# Mutational analysis of an antibody against a Clan AA aspartic protease

The surface covered by the binder is a helical face of the target flanked by loops, where a greasy, aromatic patch lies among acidic and amide side chains. The target is a Clan AA aspartic protease from an unclassified *Oscillatoria*, and the sequence used may be only one domain of it. The binder is an antibody Fv, whose heavy and light variable chains are called HC and LC. Structures and binding effects alike are computed here, not measured, and whether any of these designs binds in reality is unknown.

Target sequence: MNIAEREVLRENSQSQAIRVPVKLTNTLDEYFVEQGQLDPSQIHIYETEAKVDRSTVYTILPREVMQTLDLMIRSQRPVIIWDDGKQQIADFSESFKIELLGRQTGMGAIVLGDEVVLGRIALELLDLVVDEENRQVITNPAHPNGPVFRI

Starting design: VH: QVQLVQSGAEVKKPGASVKVSCKASGYTFTDYGMNWVRQATGQGLEWMGGMHLELGYLGYAQKFQGRVTMTTNTAISTAYMELSSLRSEDTAVYYCVRGGASSSSSEPKPAMDPWGQGTLVTVSS VL: QSVLTQPPSASGTPGQRVTISCSGSSSNFGRLVISWYQQLPGTAPKLLIYSNNKRASGVPDRFSGSKSGTSASLAIGGLQSEDEADYYCAAILSSSNRELVFGGGTRLTVL

Residues are numbered sequentially along each chain as shown, not by an antibody numbering scheme. On the target, Leu28, Tyr31, Phe32 and Met72 provide the hydrophobic part of the site, Asp29, Glu34, Asp39 and Asp70 its negative charge, and Gln35, Gln37 and Gln42 its polar amides. In the starting model, HC His52, Leu55 and Tyr57 pack against the hydrophobic part. LC Arg98 reaches target Asp29, while LC Val33 and Ile92 lie against the loop around target Gln37. Each candidate below is compared with the best design so far, which at first is the starting design.

## 1. HC Gly100Tyr

The first mutation falls in the third heavy-chain loop (CDR-H3). Gly100 has no side chain, and its backbone hydrogen-bonds to target Tyr31. Tyr100 puts a large aromatic ring at this point.

As far as binding the target goes, HC Gly100Tyr is predicted to be detrimental, and the starting design stays in place. The model finds no reliable placement for Tyr100, so its contacts cannot be read with any certainty. A plausible reason is size: a bulky ring may not fit where the bare backbone sits close to the target.

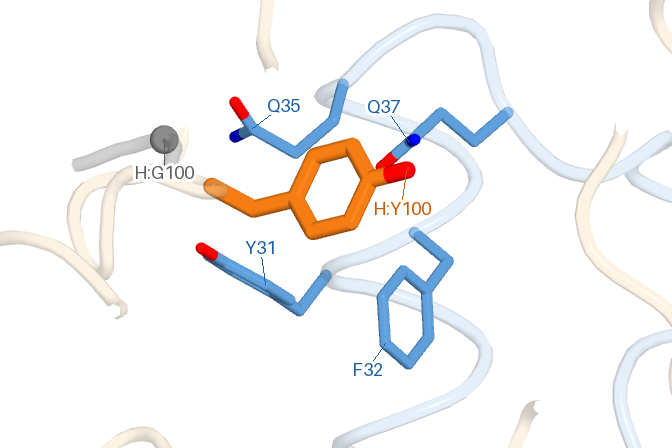
Close-up of HC Gly100Tyr laid onto the earlier design's pose, with the old side chain in gray, the new one in orange and target residues Tyr31, Phe32, Gln35 and Gln37 in blue. Here and below, any dashes link polar atoms that lie close in one sampled model; the description keeps to bonds found in a majority of the models.

## 2. HC Pro110Ile

Pro110 lies near the far end of CDR-H3, where it just grazes target Gln35. The mutation replaces its rigid ring with a flexible, branched hydrophobic side chain.

In the HC Pro110Ile variant, recognition of the target is predicted to be improved over the starting design, so Ile110 is carried forward. The contacts do not explain this result. Ile110 has no lasting contact with the target, and elsewhere the salt bridge between LC Arg98 and target Asp29 disappears from the model. An indirect effect on the loop is possible, but nothing in the contacts demonstrates it.

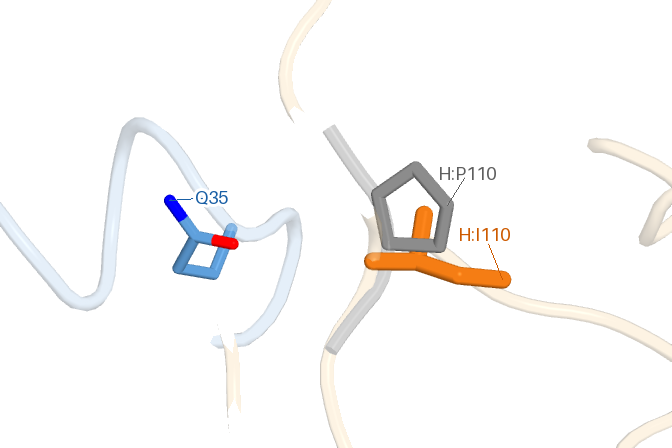
Close-up of HC Pro110Ile with target residue Gln35.

## 3. HC Tyr57Phe

Tyr57 belongs to the second heavy-chain loop (CDR-H2) and packs against target Leu28 and Phe32. The mutation to Phe removes only the hydroxyl group and keeps the aromatic ring.

From what the model says, HC Tyr57Phe likely diminishes binding, and Tyr57 is retained. Phe57 still packs on target Leu28, but its other partner is now Tyr31 instead of Phe32. Since the two side chains differ only in the hydroxyl, the loss of that polar group is the likeliest cause, although the model shows no hydrogen bond from it to the target.

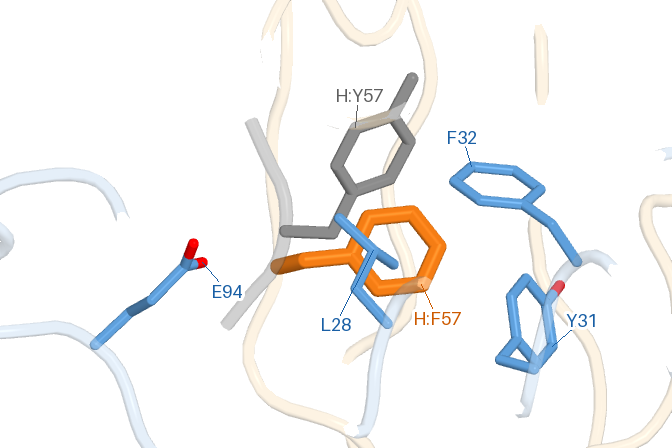
Close-up of HC Tyr57Phe with target residues Leu28, Tyr31, Phe32 and Glu94.

## 4. LC Ile92Arg

Ile92 sits in the third light-chain loop (CDR-L3), packed against target Phe32 and Gln37. The mutation exchanges a compact hydrophobic side chain for a long, positively charged one.

As far as binding the target goes, LC Ile92Arg is predicted to be beneficial, and Arg92 joins Ile110 in the best design so far. Arg92 keeps the packing on Phe32 and Gln37 and adds a hydrogen bond to Gln37. Nearby, LC Arg98 gives up a salt bridge with target Glu94 and forms salt bridges with Asp29 and Asp70. The likely advantage of Arg is that its long chain can pack while its charged end meets a polar partner.

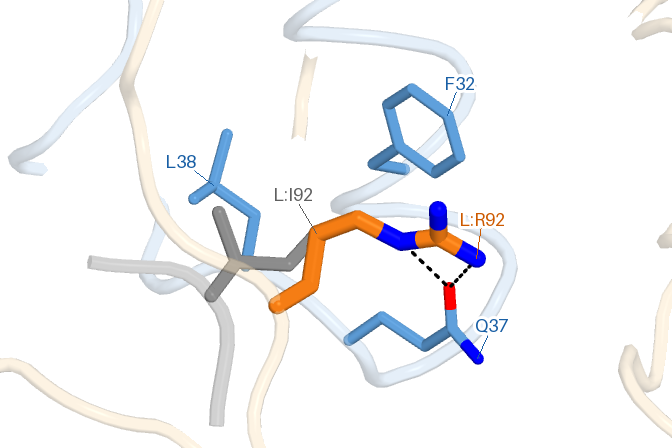
Close-up of LC Ile92Arg with target residues Phe32, Gln37 and Leu38.

## 5. LC Arg92Asn

The same position changes again. Arg92, which packs on target Phe32 and Gln37 and hydrogen-bonds to Gln37, becomes Asn, a shorter side chain that is polar but uncharged.

In the LC Arg92Asn variant, recognition of the target is predicted to be poorer than in the best design so far, so Arg92 remains. Asn92 keeps the hydrogen bond to Gln37 but loses the packing. The rest of the loop rearranges too: LC Asn97 gains contacts with target Asp29, Leu38 and Gln42, whereas LC Arg98 loses its salt bridges with Asp29 and Asp70. Asn is probably too short to do both of the jobs that Arg does here.

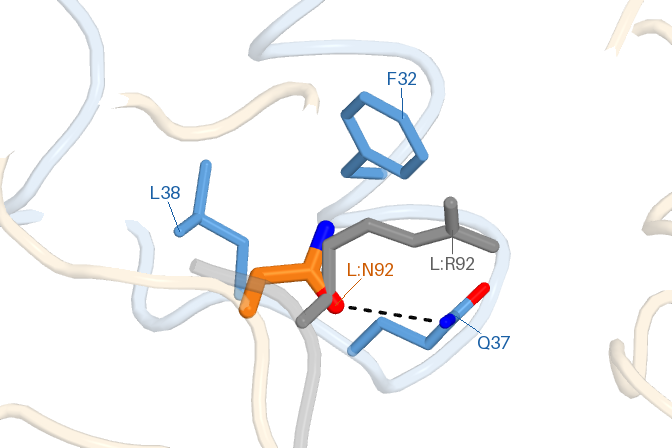
Close-up of LC Arg92Asn with target residues Phe32, Gln37 and Leu38.

## 6. HC Lys109Arg

Lys109 is in CDR-H3, where it lightly touches target Glu34 and Gln35. The mutation to Arg preserves the positive charge and changes the shape of the group that carries it.

From what the model says, HC Lys109Arg likely has no effect on binding, and Lys109 is kept. Arg109 forms a salt bridge with target Glu34, yet this brings no predicted gain. Both side chains are basic and can attract the same acidic residue, which may be why the exchange matters so little.

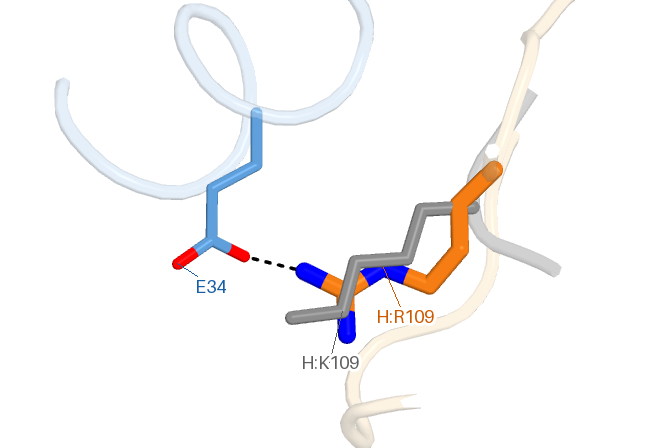
Close-up of HC Lys109Arg with target residue Glu34.

## 7. LC Ser94Pro

Ser94 lies in CDR-L3, at the edge of the site, with only slight contact to target Leu38, Gln42, His44 and Asp70. The mutation replaces a small polar residue with a rigid, nonpolar one.

As far as binding the target goes, LC Ser94Pro is predicted to be neutral, and Ser94 stays. Pro94 packs on target Gln42, a firmer contact than Ser94 makes in this background. A nonpolar ring against a polar amide is probably worth little, in keeping with the unchanged prediction.

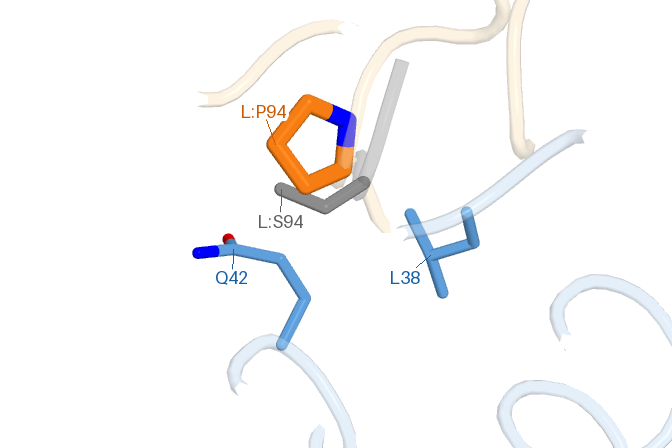
Close-up of LC Ser94Pro with target residues Leu38 and Gln42.

## 8. HC Gly100Tyr in the new background

The mutation of the first candidate is now made in a design that carries HC Ile110 and LC Arg92. Here the backbone of Gly100 hydrogen-bonds to both Tyr31 and Gln35 of the target.

In this HC Gly100Tyr variant, recognition of the target is predicted to be far poorer than in the best design so far, and Gly100 is retained. Once more, the model offers no trustworthy position for the Tyr side chain. The size of the ring remains the simplest explanation, since it would crowd a place where the backbone itself meets the target.

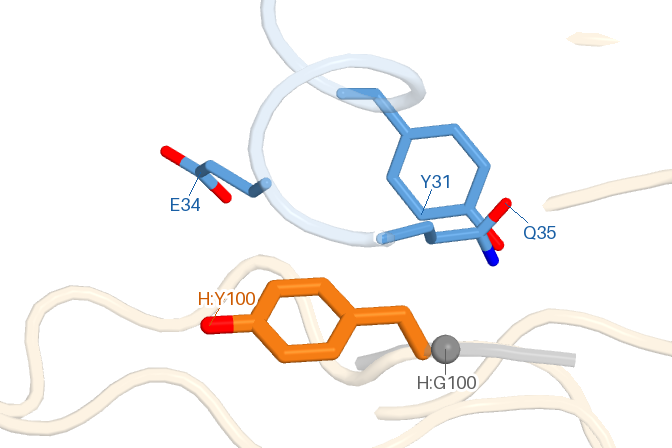
Close-up of HC Gly100Tyr in the later background with target residues Tyr31, Glu34 and Gln35.

## 9. LC Asn97Pro

Asn97 is in CDR-L3, between Ser96 and Arg98, and has no lasting contact with the target in the best design so far. The mutation introduces a residue that restricts the backbone.

From what the model says, LC Asn97Pro likely enhances binding, and Pro97 is carried forward. Pro97 makes no steady contact either, but its neighbors do more: LC Ser94 now packs on target Gln42, and LC Ser96 hydrogen-bonds to both the backbone and the side chain of Asp70. Proline's rigidity may favor a loop shape that presents these serines, though this is only an inference.

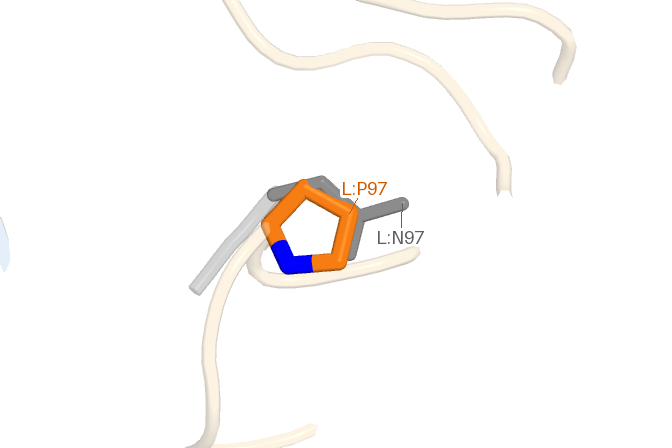
Close-up of LC Asn97Pro, with no target residue close enough to be drawn.

## 10. HC Pro108Gly

Pro108 is part of CDR-H3 but has no steady contact with the target. The mutation replaces the most restricted residue with the most flexible.

As far as binding the target goes, HC Pro108Gly is predicted to be neutral, and Pro108 stays. Gly108 does not touch the target in any lasting way, while LC Arg98 gains a hydrogen bond to the backbone of target Asp70. The position's distance from the target probably accounts for its tolerance.

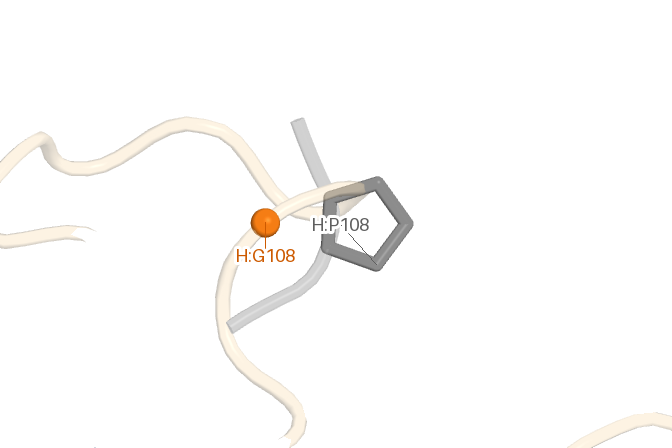
Close-up of HC Pro108Gly, with no target residue close enough to be drawn.

## 11. HC Gly33Ala

Gly33, in the first heavy-chain loop (CDR-H1), lies beside target Tyr31 with only marginal contact. The mutation adds a single methyl group.

In the HC Gly33Ala variant, recognition of the target is predicted to be equal to that of the best design so far, which is left unchanged. Ala33 touches Tyr31 just as lightly. HC Lys109 and Ala111 gain packing on target Glu34 and Gln37, without a predicted benefit. The added group is probably too small to help or to obstruct.

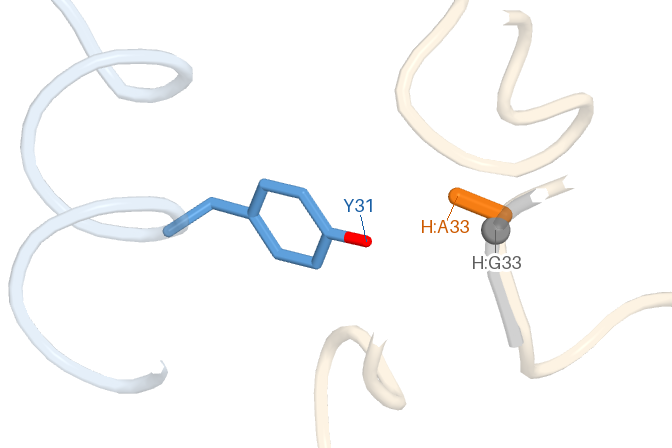
Close-up of HC Gly33Ala with target residue Tyr31.

## 12. HC Asp113Glu

Asp113 closes the CDR-H3 region and has no steady contact with the target. The mutation lengthens the side chain slightly and preserves its negative charge.

From what the model says, HC Asp113Glu likely has no effect on binding, and Asp113 is kept. Glu113 does not reach the target either. With the charge conserved and no contact at stake, little change is to be expected.

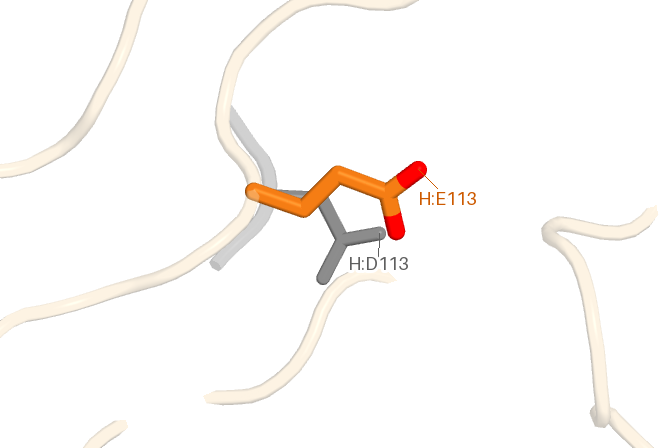
Close-up of HC Asp113Glu, with no target residue close enough to be drawn.

## 13. LC Arg31Lys

Arg31, in the first light-chain loop (CDR-L1), packs against target Gln42. The mutation keeps a long, basic side chain but changes its charged end.

As far as binding the target goes, LC Arg31Lys is predicted to be neutral, and Arg31 remains. Lys31 packs on Gln42 as well. The length and charge common to both residues probably suffice for this contact.

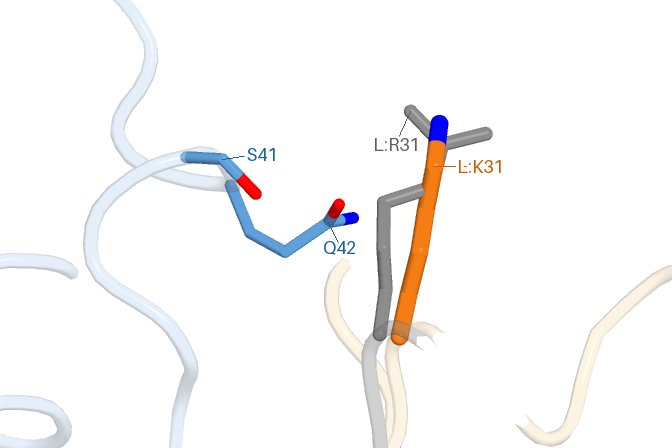
Close-up of LC Arg31Lys with target residues Ser41 and Gln42.

## 14. LC Ser94Arg

With Pro97 in place, Ser94 both packs on and hydrogen-bonds to target Gln42. The mutation substitutes a much longer, positively charged side chain.

In the LC Ser94Arg variant, recognition of the target is predicted to be equal to that of the best design so far, and Ser94 is retained. Arg94 packs on Gln42 and His44, hydrogen-bonds to His44 and to the backbone of Gln42, and LC Arg98 gains a hydrogen bond to target Asn26. The extra contacts bring no predicted gain, perhaps because Arg and His can both carry positive charge.

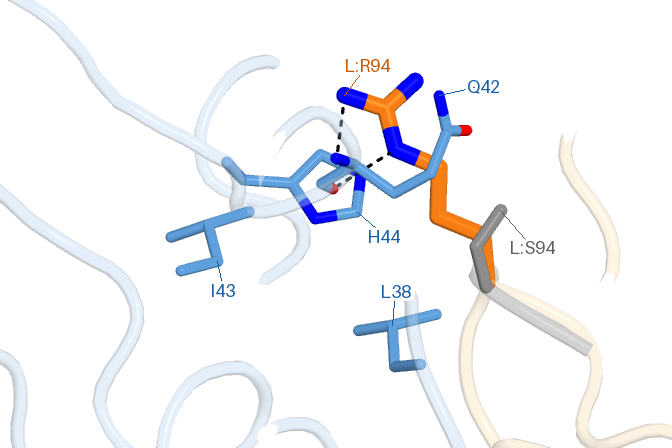
Close-up of LC Ser94Arg with target residues Leu38, Gln42, Ile43 and His44.

## 15. LC Arg92Gly

Arg92 still packs on target Phe32 and Gln37 and hydrogen-bonds to Gln37. The mutation to Gly removes the side chain altogether.

From what the model says, LC Arg92Gly likely diminishes binding, and by a large margin, so Arg92 stays. Gly92 only brushes target Gly36 and Gln37. LC Leu100 newly packs on Gln37, but contacts of LC Arg31, Ser51 and Ser94 with the target are lost. Without a side chain, position 92 can no longer supply packing or a polar group, which probably explains much of the drop.

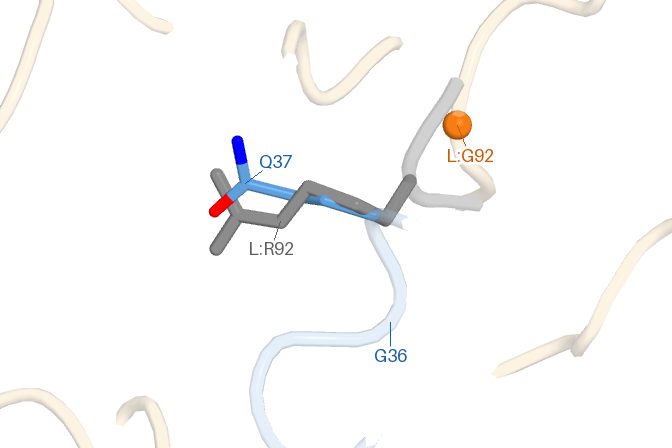
Close-up of LC Arg92Gly, the old binder laid onto the new pose, with target residues Gly36 and Gln37.

## The resulting design

The best design overall is the one that carries HC Pro110Ile, LC Ile92Arg and LC Asn97Pro. It is predicted to bind far better than the starting design, and its modelled interface merits moderate confidence.

Final design: VH: QVQLVQSGAEVKKPGASVKVSCKASGYTFTDYGMNWVRQATGQGLEWMGGMHLELGYLGYAQKFQGRVTMTTNTAISTAYMELSSLRSEDTAVYYCVRGGASSSSSEPKIAMDPWGQGTLVTVSS VL: QSVLTQPPSASGTPGQRVTISCSGSSSNFGRLVISWYQQLPGTAPKLLIYSNNKRASGVPDRFSGSKSGTSASLAIGGLQSEDEADYYCAARLSSSPRELVFGGGTRLTVL

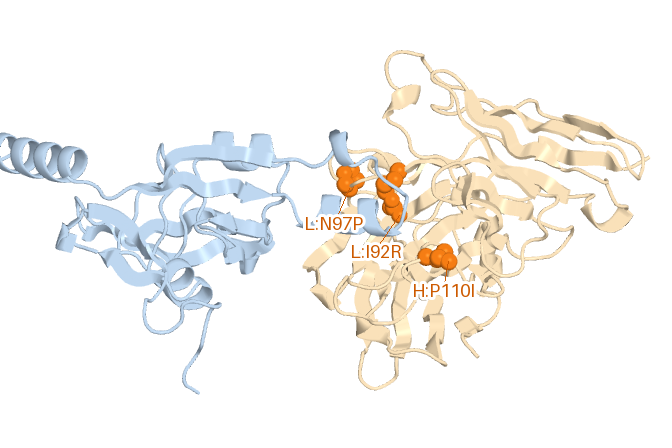
The whole final complex, with the target in pale blue, the binder in pale orange and the side chains that differ from the start as orange spheres.

## What this target wants from a binder

The predictions favor a long, basic side chain at LC position 92, beside target Phe32 and Gln37. Arg is preferred there to Ile, Asn and Gly, so a residue that offers only packing, or only a hydrogen bond, appears insufficient. At HC position 100 they favor Gly, whose backbone meets target Tyr31; Tyr is unfavorable in both backgrounds, and other large side chains are best regarded with suspicion. HC position 57 favors Tyr over Phe, which suggests an aromatic ring that keeps its hydroxyl.

Two preferences are less well understood. Ile is favored over Pro at HC 110 for no visible reason, and Pro over Asn at LC 97, perhaps through its effect on neighboring serines. In the final model, LC Arg98 forms salt bridges with target Asp29 and Asp70, and LC Ser96 also binds Asp70. Basic and polar groups therefore seem suited to this acidic edge, although neither residue is itself varied.

Other positions tolerate change. HC 109 and LC 31 accept either Lys or Arg, LC 94 accepts Ser, Pro or Arg, and the conservative or distant changes at HC 33, 108 and 113 matter little. Additional contacts at such places are not a reliable sign of stronger predicted binding. The predictions favor protecting the close backbone contact at HC 100 and the versatile Arg at LC 92 before adding reach at the periphery.